# Substitutions in a nanobody designed against a DUF3052 protein

The target is a DUF3052 domain-containing protein from Thermaceae.

Target sequence: MLTIYPIDKIPLRYGSRALVLNAPAGYLESLQAAAQGVELPRRPTVSEASCDVVEVFVRSEAELRAALPAALAALKPGGQFWIAYPRRLDNEMHRDTAWNVVFKEGLRVVTVVVLDAEWQAIRFRPIGKGKPRAR

Starting nanobody, numbered sequentially along the chain: QVQLVESGGGLVQAGGSLRLSCTASGRTGSILQMAWFRQAPGKEREFLATVLIFEDSTYYMDSVKGRFTISRDKGKNTVYLQMDSLKPEDTAVYYCTANFDYDEDKDYWGQGTQVTVSS

Backbone model:
Amino acid sequence: MLTIYPIDKIPLRYGSRALVLNAPAGYLESLQAAAQGVELPRRPTVSEASCDVVEVFVRSEAELRAALPAALAALKPGGQFWIAYPRRLDNEMHRDTAWNVVFKEGLRVVTVVVLDAEWQAIRFRPIGKGKPRAR
Amino acid sequence: QVQLVESGGGLVQAGGSLRLSCTASGRTGSILQMAWFRQAPGKEREFLATVLIFEDSTYYMDSVKGRFTISRDKGKNTVYLQMDSLKPEDTAVYYCTANFDYDEDKDYWGQGTQVTVSS
Repeated sequence: MLTIYPIDKIPLRYGSRALVLNAPAGYLESLQAAAQGVELPRRPTVSEASCDVVEVFVRSEAELRAALPAALAALKPGGQFWIAYPRRLDNEMHRDTAWNVVFKEGLRVVTVVVLDAEWQAIRFRPIGKGKPRAR
Repeated sequence: QVQLVESGGGLVQAGGSLRLSCTASGRTGSILQMAWFRQAPGKEREFLATVLIFEDSTYYMDSVKGRFTISRDKGKNTVYLQMDSLKPEDTAVYYCTANFDYDEDKDYWGQGTQVTVSS
């Protein structure tokens, strides 16, 4: 079965730009079928933080390390950043150190969604400074 | 509606240990991640360690790796920071923070607990 873009969980407005790195077969086609007016650059230039959504599919820590710099460079301020990874517990992304590179970039978890039987995804954003709780 | 309360701070001599705890209360929902930060006088708030609840994954900044251990009580909304081999440079106010599945855009912070490490 092919993995389908979860338009209800990762919505895309008309005119949005979306970058999907390492997309599984049929995924980009399903995104184009579900979302009108979305630009799907093959890759934006690293000097252009223009994507409203960046999604990276990874099966290993090495794939994450390789994709992360370009993914973060493509992301518009305030844009949504997602990392999709296998649900199988024997996959490398379930090791306790697998996410170190993400946390080192100063990102924190926003939410987690199940995409299908094979994939789940985490949305990240920059760690906010927030202020200490007042009484 | 959500409150994070840190405890366990205090005065300790260099080389000593302290264990901090942080409990989330109120309308807490599903916690996604909890973390510890600290802020020394005149410095910016520094991230120290985090636990990713749904993966049970932990991460530590190099400055505390090997000396500090983050853990949690799976039956409660409580995270701990075990601090060993303390140095005067660890003197700071320590803050707990949390993110919840129902409020994607908000970081919740505690009021802080003072840790003072004397020479």

All structures and binding effects described here are computed, not measured.

(1) When D107L is modeled, the complex is strongly destabilized. In the parent, CDR3 residue Asp107 forms salt bridges with target Arg108 and Arg125 and hydrogen-bonds to the backbone of Gly128. Leucine is similar in size but can make none of these bonds, which probably explains why the mutant has no reliable pose.

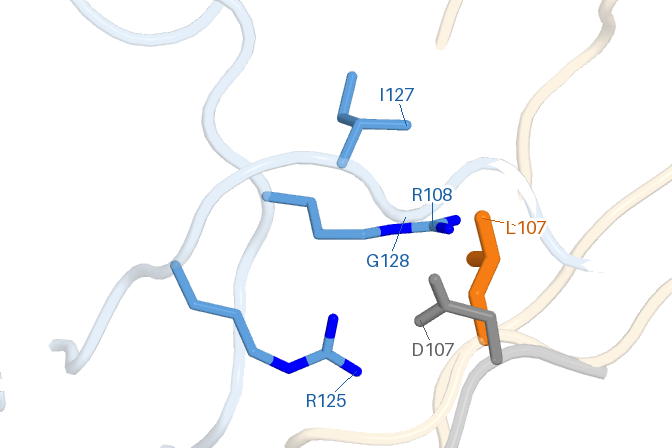
D107L overlaid on the parent's pose near target Arg108, Arg125 and Gly128, with the old side chain gray, the new one orange and target residues blue. Only one of the repeated predictions is pictured each time, with dashes for its possible hydrogen bonds; some don't hold up in repeat predictions, and the text doesn't count them.

(2) Model output for L32H, F54M and D105R together indicates severely impaired binding. In the parent, Leu32 (CDR1) rests on target Val109 and Thr111, Phe54 (CDR2) covers Val109, Val112 and Ile122, and Asp105 (CDR3) grazes Arg123 and Arg125. The mutant cannot be placed with confidence. Altered hydrophobic packing or a new positive charge beside two arginines could be responsible.

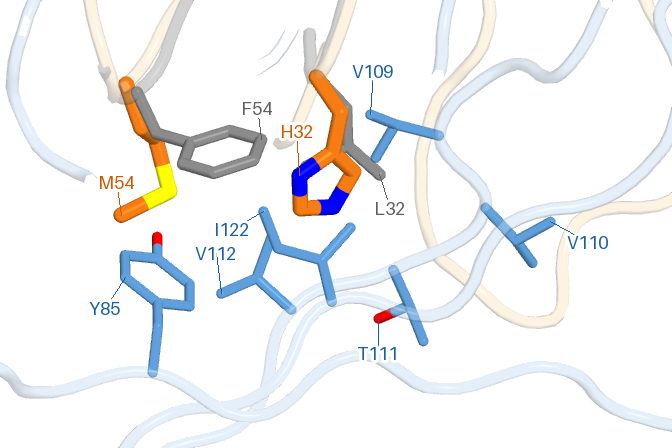
L32H and F54M overlaid on the parent's pose near target Val109, Thr111, Val112 and Ile122.

(3) Predicted binding with Y59F, D101E and D107W worsens sharply. The parent's Tyr59 (CDR2) lies against target Asn100, Phe103 and Lys104, while Asp101 (CDR3) only brushes Thr111. Those two substitutions are conservative, so the loss of the Asp107 salt bridges is the likeliest cause, although no dependable pose emerges to support this.

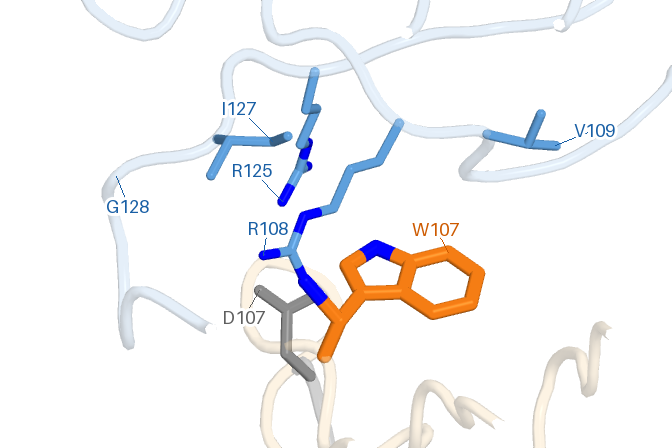
D107W near target Arg108, Arg125 and Gly128.

(4) When D107W is modeled alone, the complex is again greatly destabilized and its geometry is uncertain. This substitution is therefore sufficient for a loss like that of mutant 3. Tryptophan could stack against the target arginines, but apparently cannot replace a carboxylate between them.

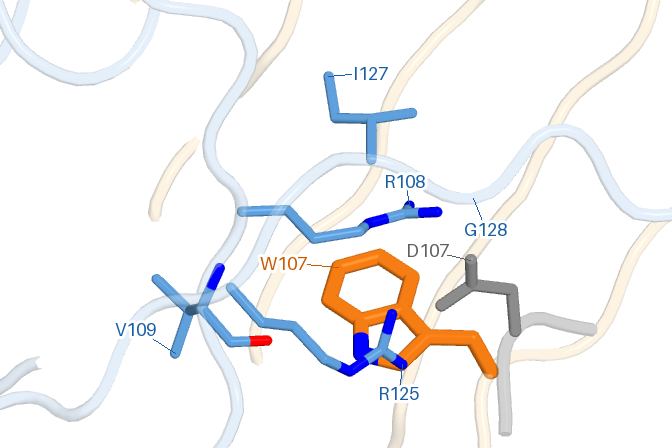
D107W overlaid on the parent's pose near target Arg108, Arg125 and Ile127.

(5) Model output for E55L shows essentially unaltered binding. Glu55 in CDR2 hydrogen-bonds to target Tyr85 and His94, whereas leucine only skims Tyr85. Elsewhere, binder Thr97 gains packing against target Arg108. The lost hydrogen bonds seem either to contribute little or to be offset, and the parent is retained.

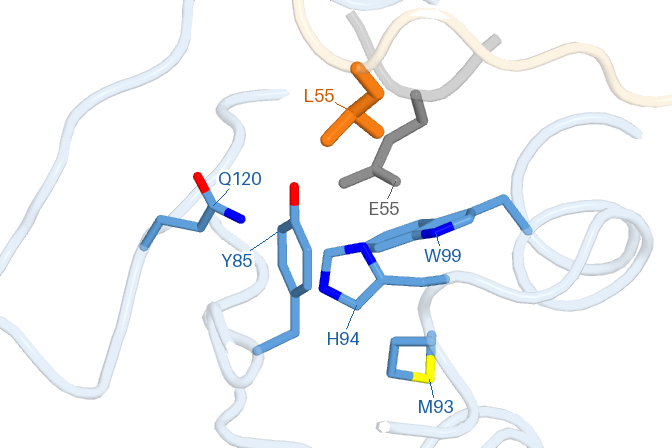
E55L near target Tyr85 and His94.

(6) Predicted binding with N99D worsens. Asn99 in CDR3 lies against target Arg108, so an acid might seem suitable, yet the mutant has no trustworthy pose. One possibility is that a carboxylate is poorly accommodated so close to target Val109 and Val110.

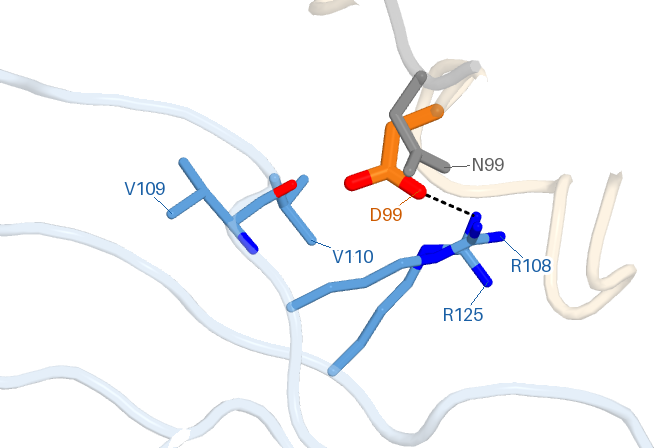
N99D near target Arg108, Val109 and Val110.

(7) When D107S is modeled, the complex is severely destabilized, with no well-defined pose. Serine is small and can hydrogen-bond, but cannot form salt bridges with target Arg108 and Arg125. Excess bulk or hydrophobicity is thus unlikely to be the whole explanation for the earlier losses at this position.

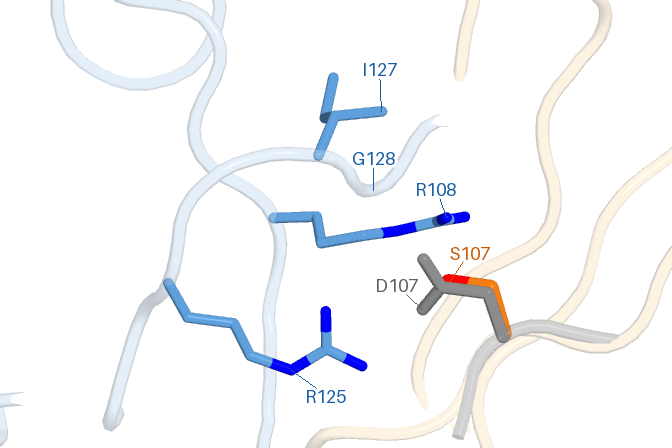
D107S overlaid on the parent's pose near target Arg108, Arg125 and Gly128.

(8) Model output for Q33T indicates greatly improved binding. Gln33 in CDR1 packs against target Val109 and hydrogen-bonds to its backbone. Threonine keeps the packing and bonds to Arg108 instead. Binder framework residues Met61, Asp62 and Lys65 gain contacts with target Lys104, Asn100 and Thr97, respectively, while binder Phe54 leaves Val112. The shorter side chain may let the nanobody settle into a more favorable orientation. This mutant becomes the parent.

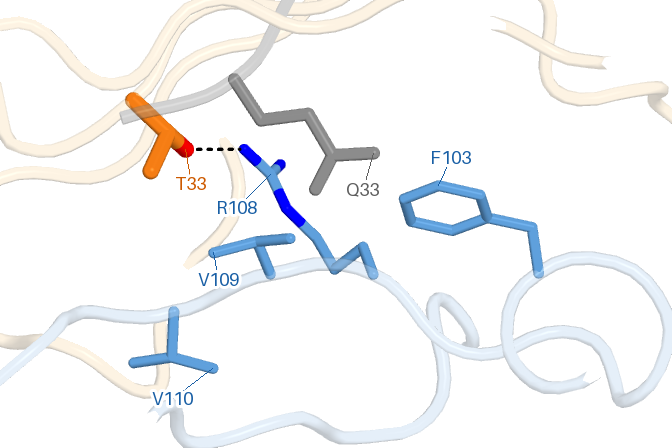
Q33T near target Arg108 and Val109.

(9) Predicted binding with E55L, now on the Thr33 parent, worsens substantially. Here both glutamate and leucine pack against target Val112. Binder Tyr59 gains a hydrogen bond to target Tyr85, and binder Asp62 loses its packing on Asn100. These small changes do not explain the size of the loss, but comparison with mutant 5 shows that the effect depends on the background.

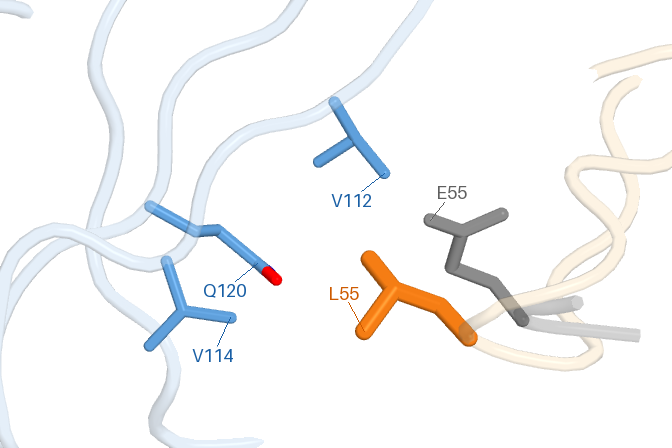
E55L near target Val112, Val114 and Gln120.

(10) When E55L, N99I and E104P are modeled together, the complex is stabilized. Leu55 stays on target Val112. In CDR3, Ile99 replaces the asparagine's hydrogen bonds to Arg108 and the Val110 backbone with packing against both residues. Pro104 gives up the glutamate's Arg123 salt bridge and Val110 contact but keeps a backbone hydrogen bond to Arg125. In CDR1, Leu32 gains packing on Val110 and Thr111, and Thr33 switches its hydrogen bond from Arg108 to the Val109 backbone. Better nonpolar coverage and a stiffer loop may outweigh the lost bonds, although no single substitution can be credited. All three are carried into the new parent.

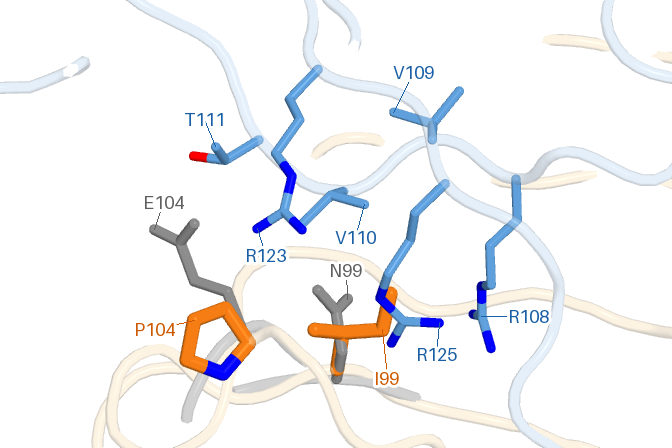
N99I and E104P near target Arg108, Val110, Arg123 and Arg125.

(11) Model output for L32S, A35I and L55F indicates heavily impaired binding. Ser32 trades packing on target Val110 and Thr111 for a hydrogen bond to the Val110 backbone. Ile35 (CDR1) packs on Arg108 and Ile127, where alanine only grazed Arg108, and Phe55 extends beyond Val112 to His94, Gln120 and Ile122. Meanwhile, binder Thr50 loses Val109, and Leu52 loses Thr111 and Ile122. The added contacts may come at the expense of more valuable central packing.

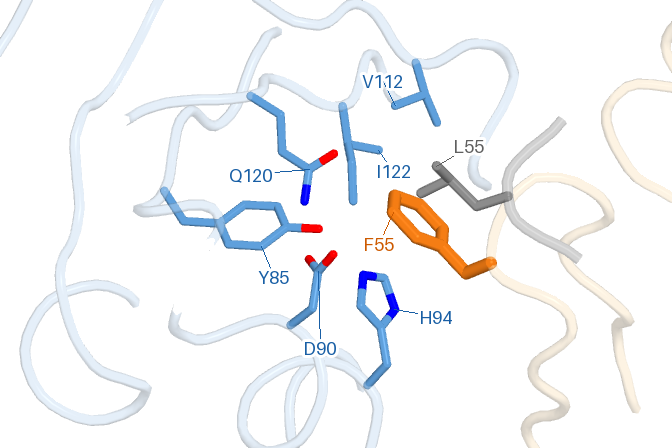
L55F near target His94, Val112, Gln120 and Ile122.

(12) Predicted binding with L52Y, T58W and A98L falls steeply. Leu52 in CDR2 spans target Val109, Thr111, Val112 and Ile122, whereas tyrosine retains only Val109. Trp58 (CDR2) makes no stable contact where threonine brushed Asp96, and Leu98 (CDR3), like alanine, hardly reaches Arg108. Binder Thr50 also loses Val109, and Tyr60 loses its packing and backbone hydrogen bond with Asp96. The larger side chains may collectively disturb the fit of CDR2.

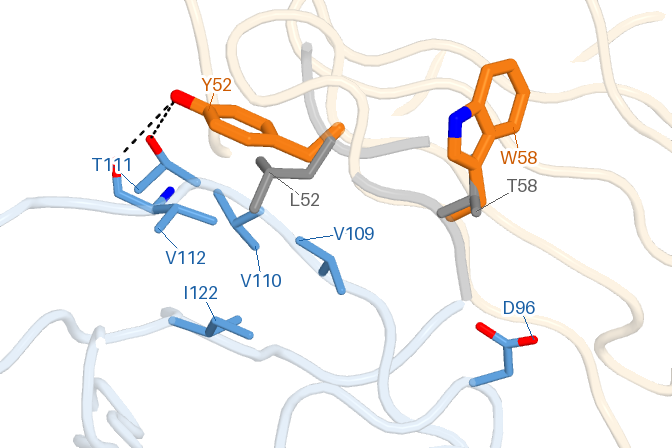
L52Y and T58W near target Asp96, Val109, Val112 and Ile122.

(13) When L55I is modeled, the complex is largely unaffected. Both isomers pack against target Val112, suggesting that this contact tolerates a change in branching. The parent keeps Leu55.

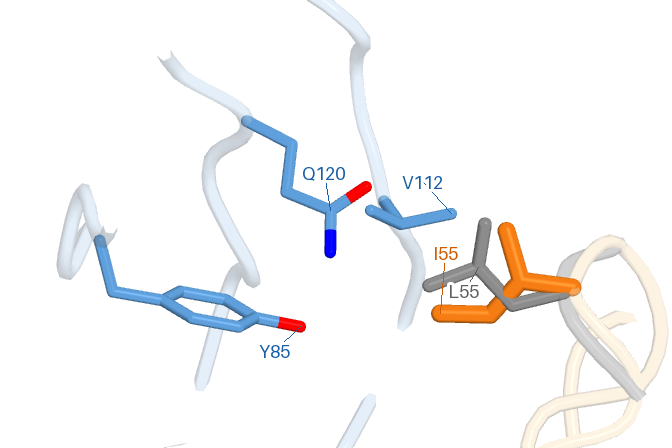
L55I near target Tyr85, Val112 and Gln120.

(14) Model output for A98H shows markedly impaired binding. Histidine, like alanine, makes only marginal contact with target Arg108. Binder Leu32 loses Val110 and Asp107 loses Ile127, while Arg45 gains a hydrogen bond to the Gly130 backbone and Tyr59 reaches Ile122. The direct contact does not account for the result, but added bulk at the base of CDR3 may shift neighboring loops.

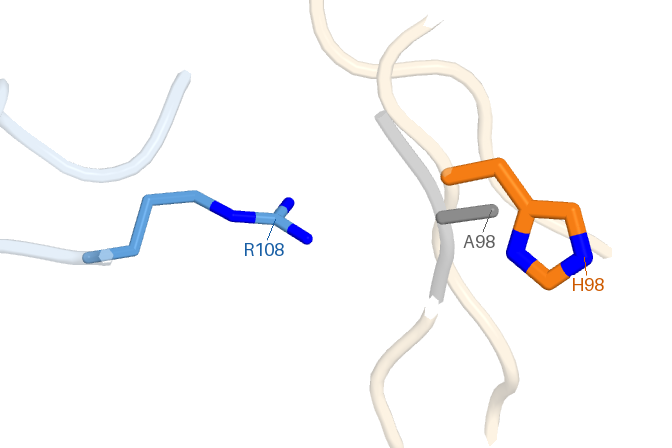
A98H near target Arg108.

(15) Predicted binding with T33K, Y59F and K106R worsens greatly. In the parent, Thr33 bonds to the backbone of target Val109 and packs on Val109 and Val110, Tyr59 contacts Trp99 and Phe103, and Lys106 (CDR3) bonds to Arg125 through its own backbone. The mutant yields no credible pose. A long, positive lysine near target Arg108 is a plausible cause, but the other substitutions cannot be excluded.

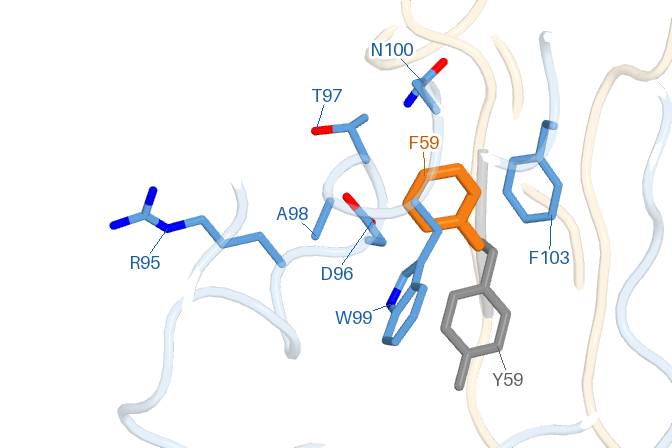
Y59F overlaid on the parent's pose near target Trp99, Asn100 and Phe103.

(16) When D107Q is modeled, the complex is strongly destabilized and cannot be reliably positioned. The parent's Asp107 still bridges target Arg108 and Arg125, bonds to the Gly128 backbone and touches Ile127. Glutamine can hydrogen-bond but is neutral, like leucine, tryptophan and serine, which points to charge as the missing property.

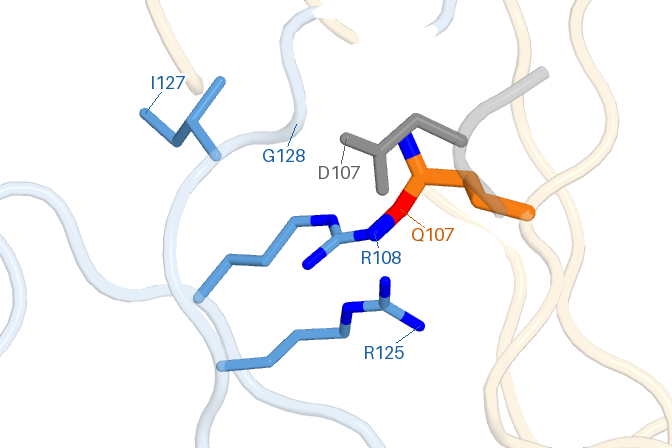
D107Q near target Arg108, Arg125, Ile127 and Gly128.

The best design is mutant 10, which carries Q33T, E55L, N99I and E104P. Its interface is modeled with confidence, and its predicted binding is far better than that of the starting nanobody.

Final sequence: QVQLVESGGGLVQAGGSLRLSCTASGRTGSILTMAWFRQAPGKEREFLATVLIFLDSTYYMDSVKGRFTISRDKGKNTVYLQMDSLKPEDTAVYYCTAIFDYDPDKDYWGQGTQVTVSS

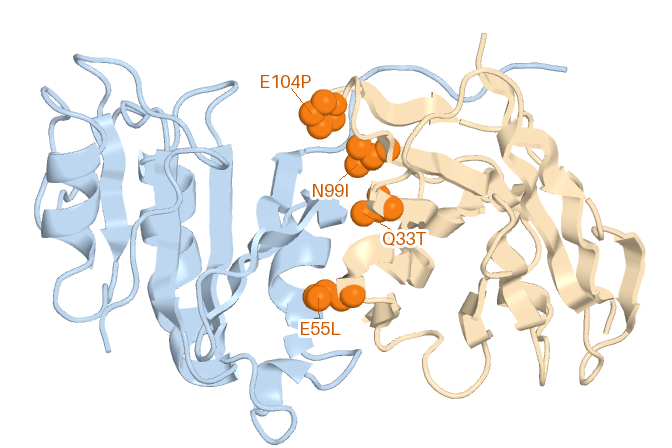
The final complex, with the target pale blue, the binder pale orange and side chains that differ from the start as orange spheres.

Against this target, the predictions most clearly favor aspartate at binder position 107, paired with target Arg108 and Arg125. They also favor compact side chains along the target strand from Arg108 to Val112: threonine at binder position 33 and, on less direct evidence, leucines at 32 and 52 and isoleucine at 99. Leucine or isoleucine serves at 55 alongside Ile99 and Pro104, although leucine is unfavorable with Q33T alone. Around this center, binder Tyr59, Tyr60, Met61, Asp62 and Lys65 engage the target surface from Asp96 to Lys104, and Phe37 and Trp109 cover Ile127, though these contacts are not tested individually. The predictions disfavor neutral residues at 107, aspartate at 99 and enlargement of Ala98. Combinations that put aromatics at 52 or 55, or lysine at 33, also fare poorly.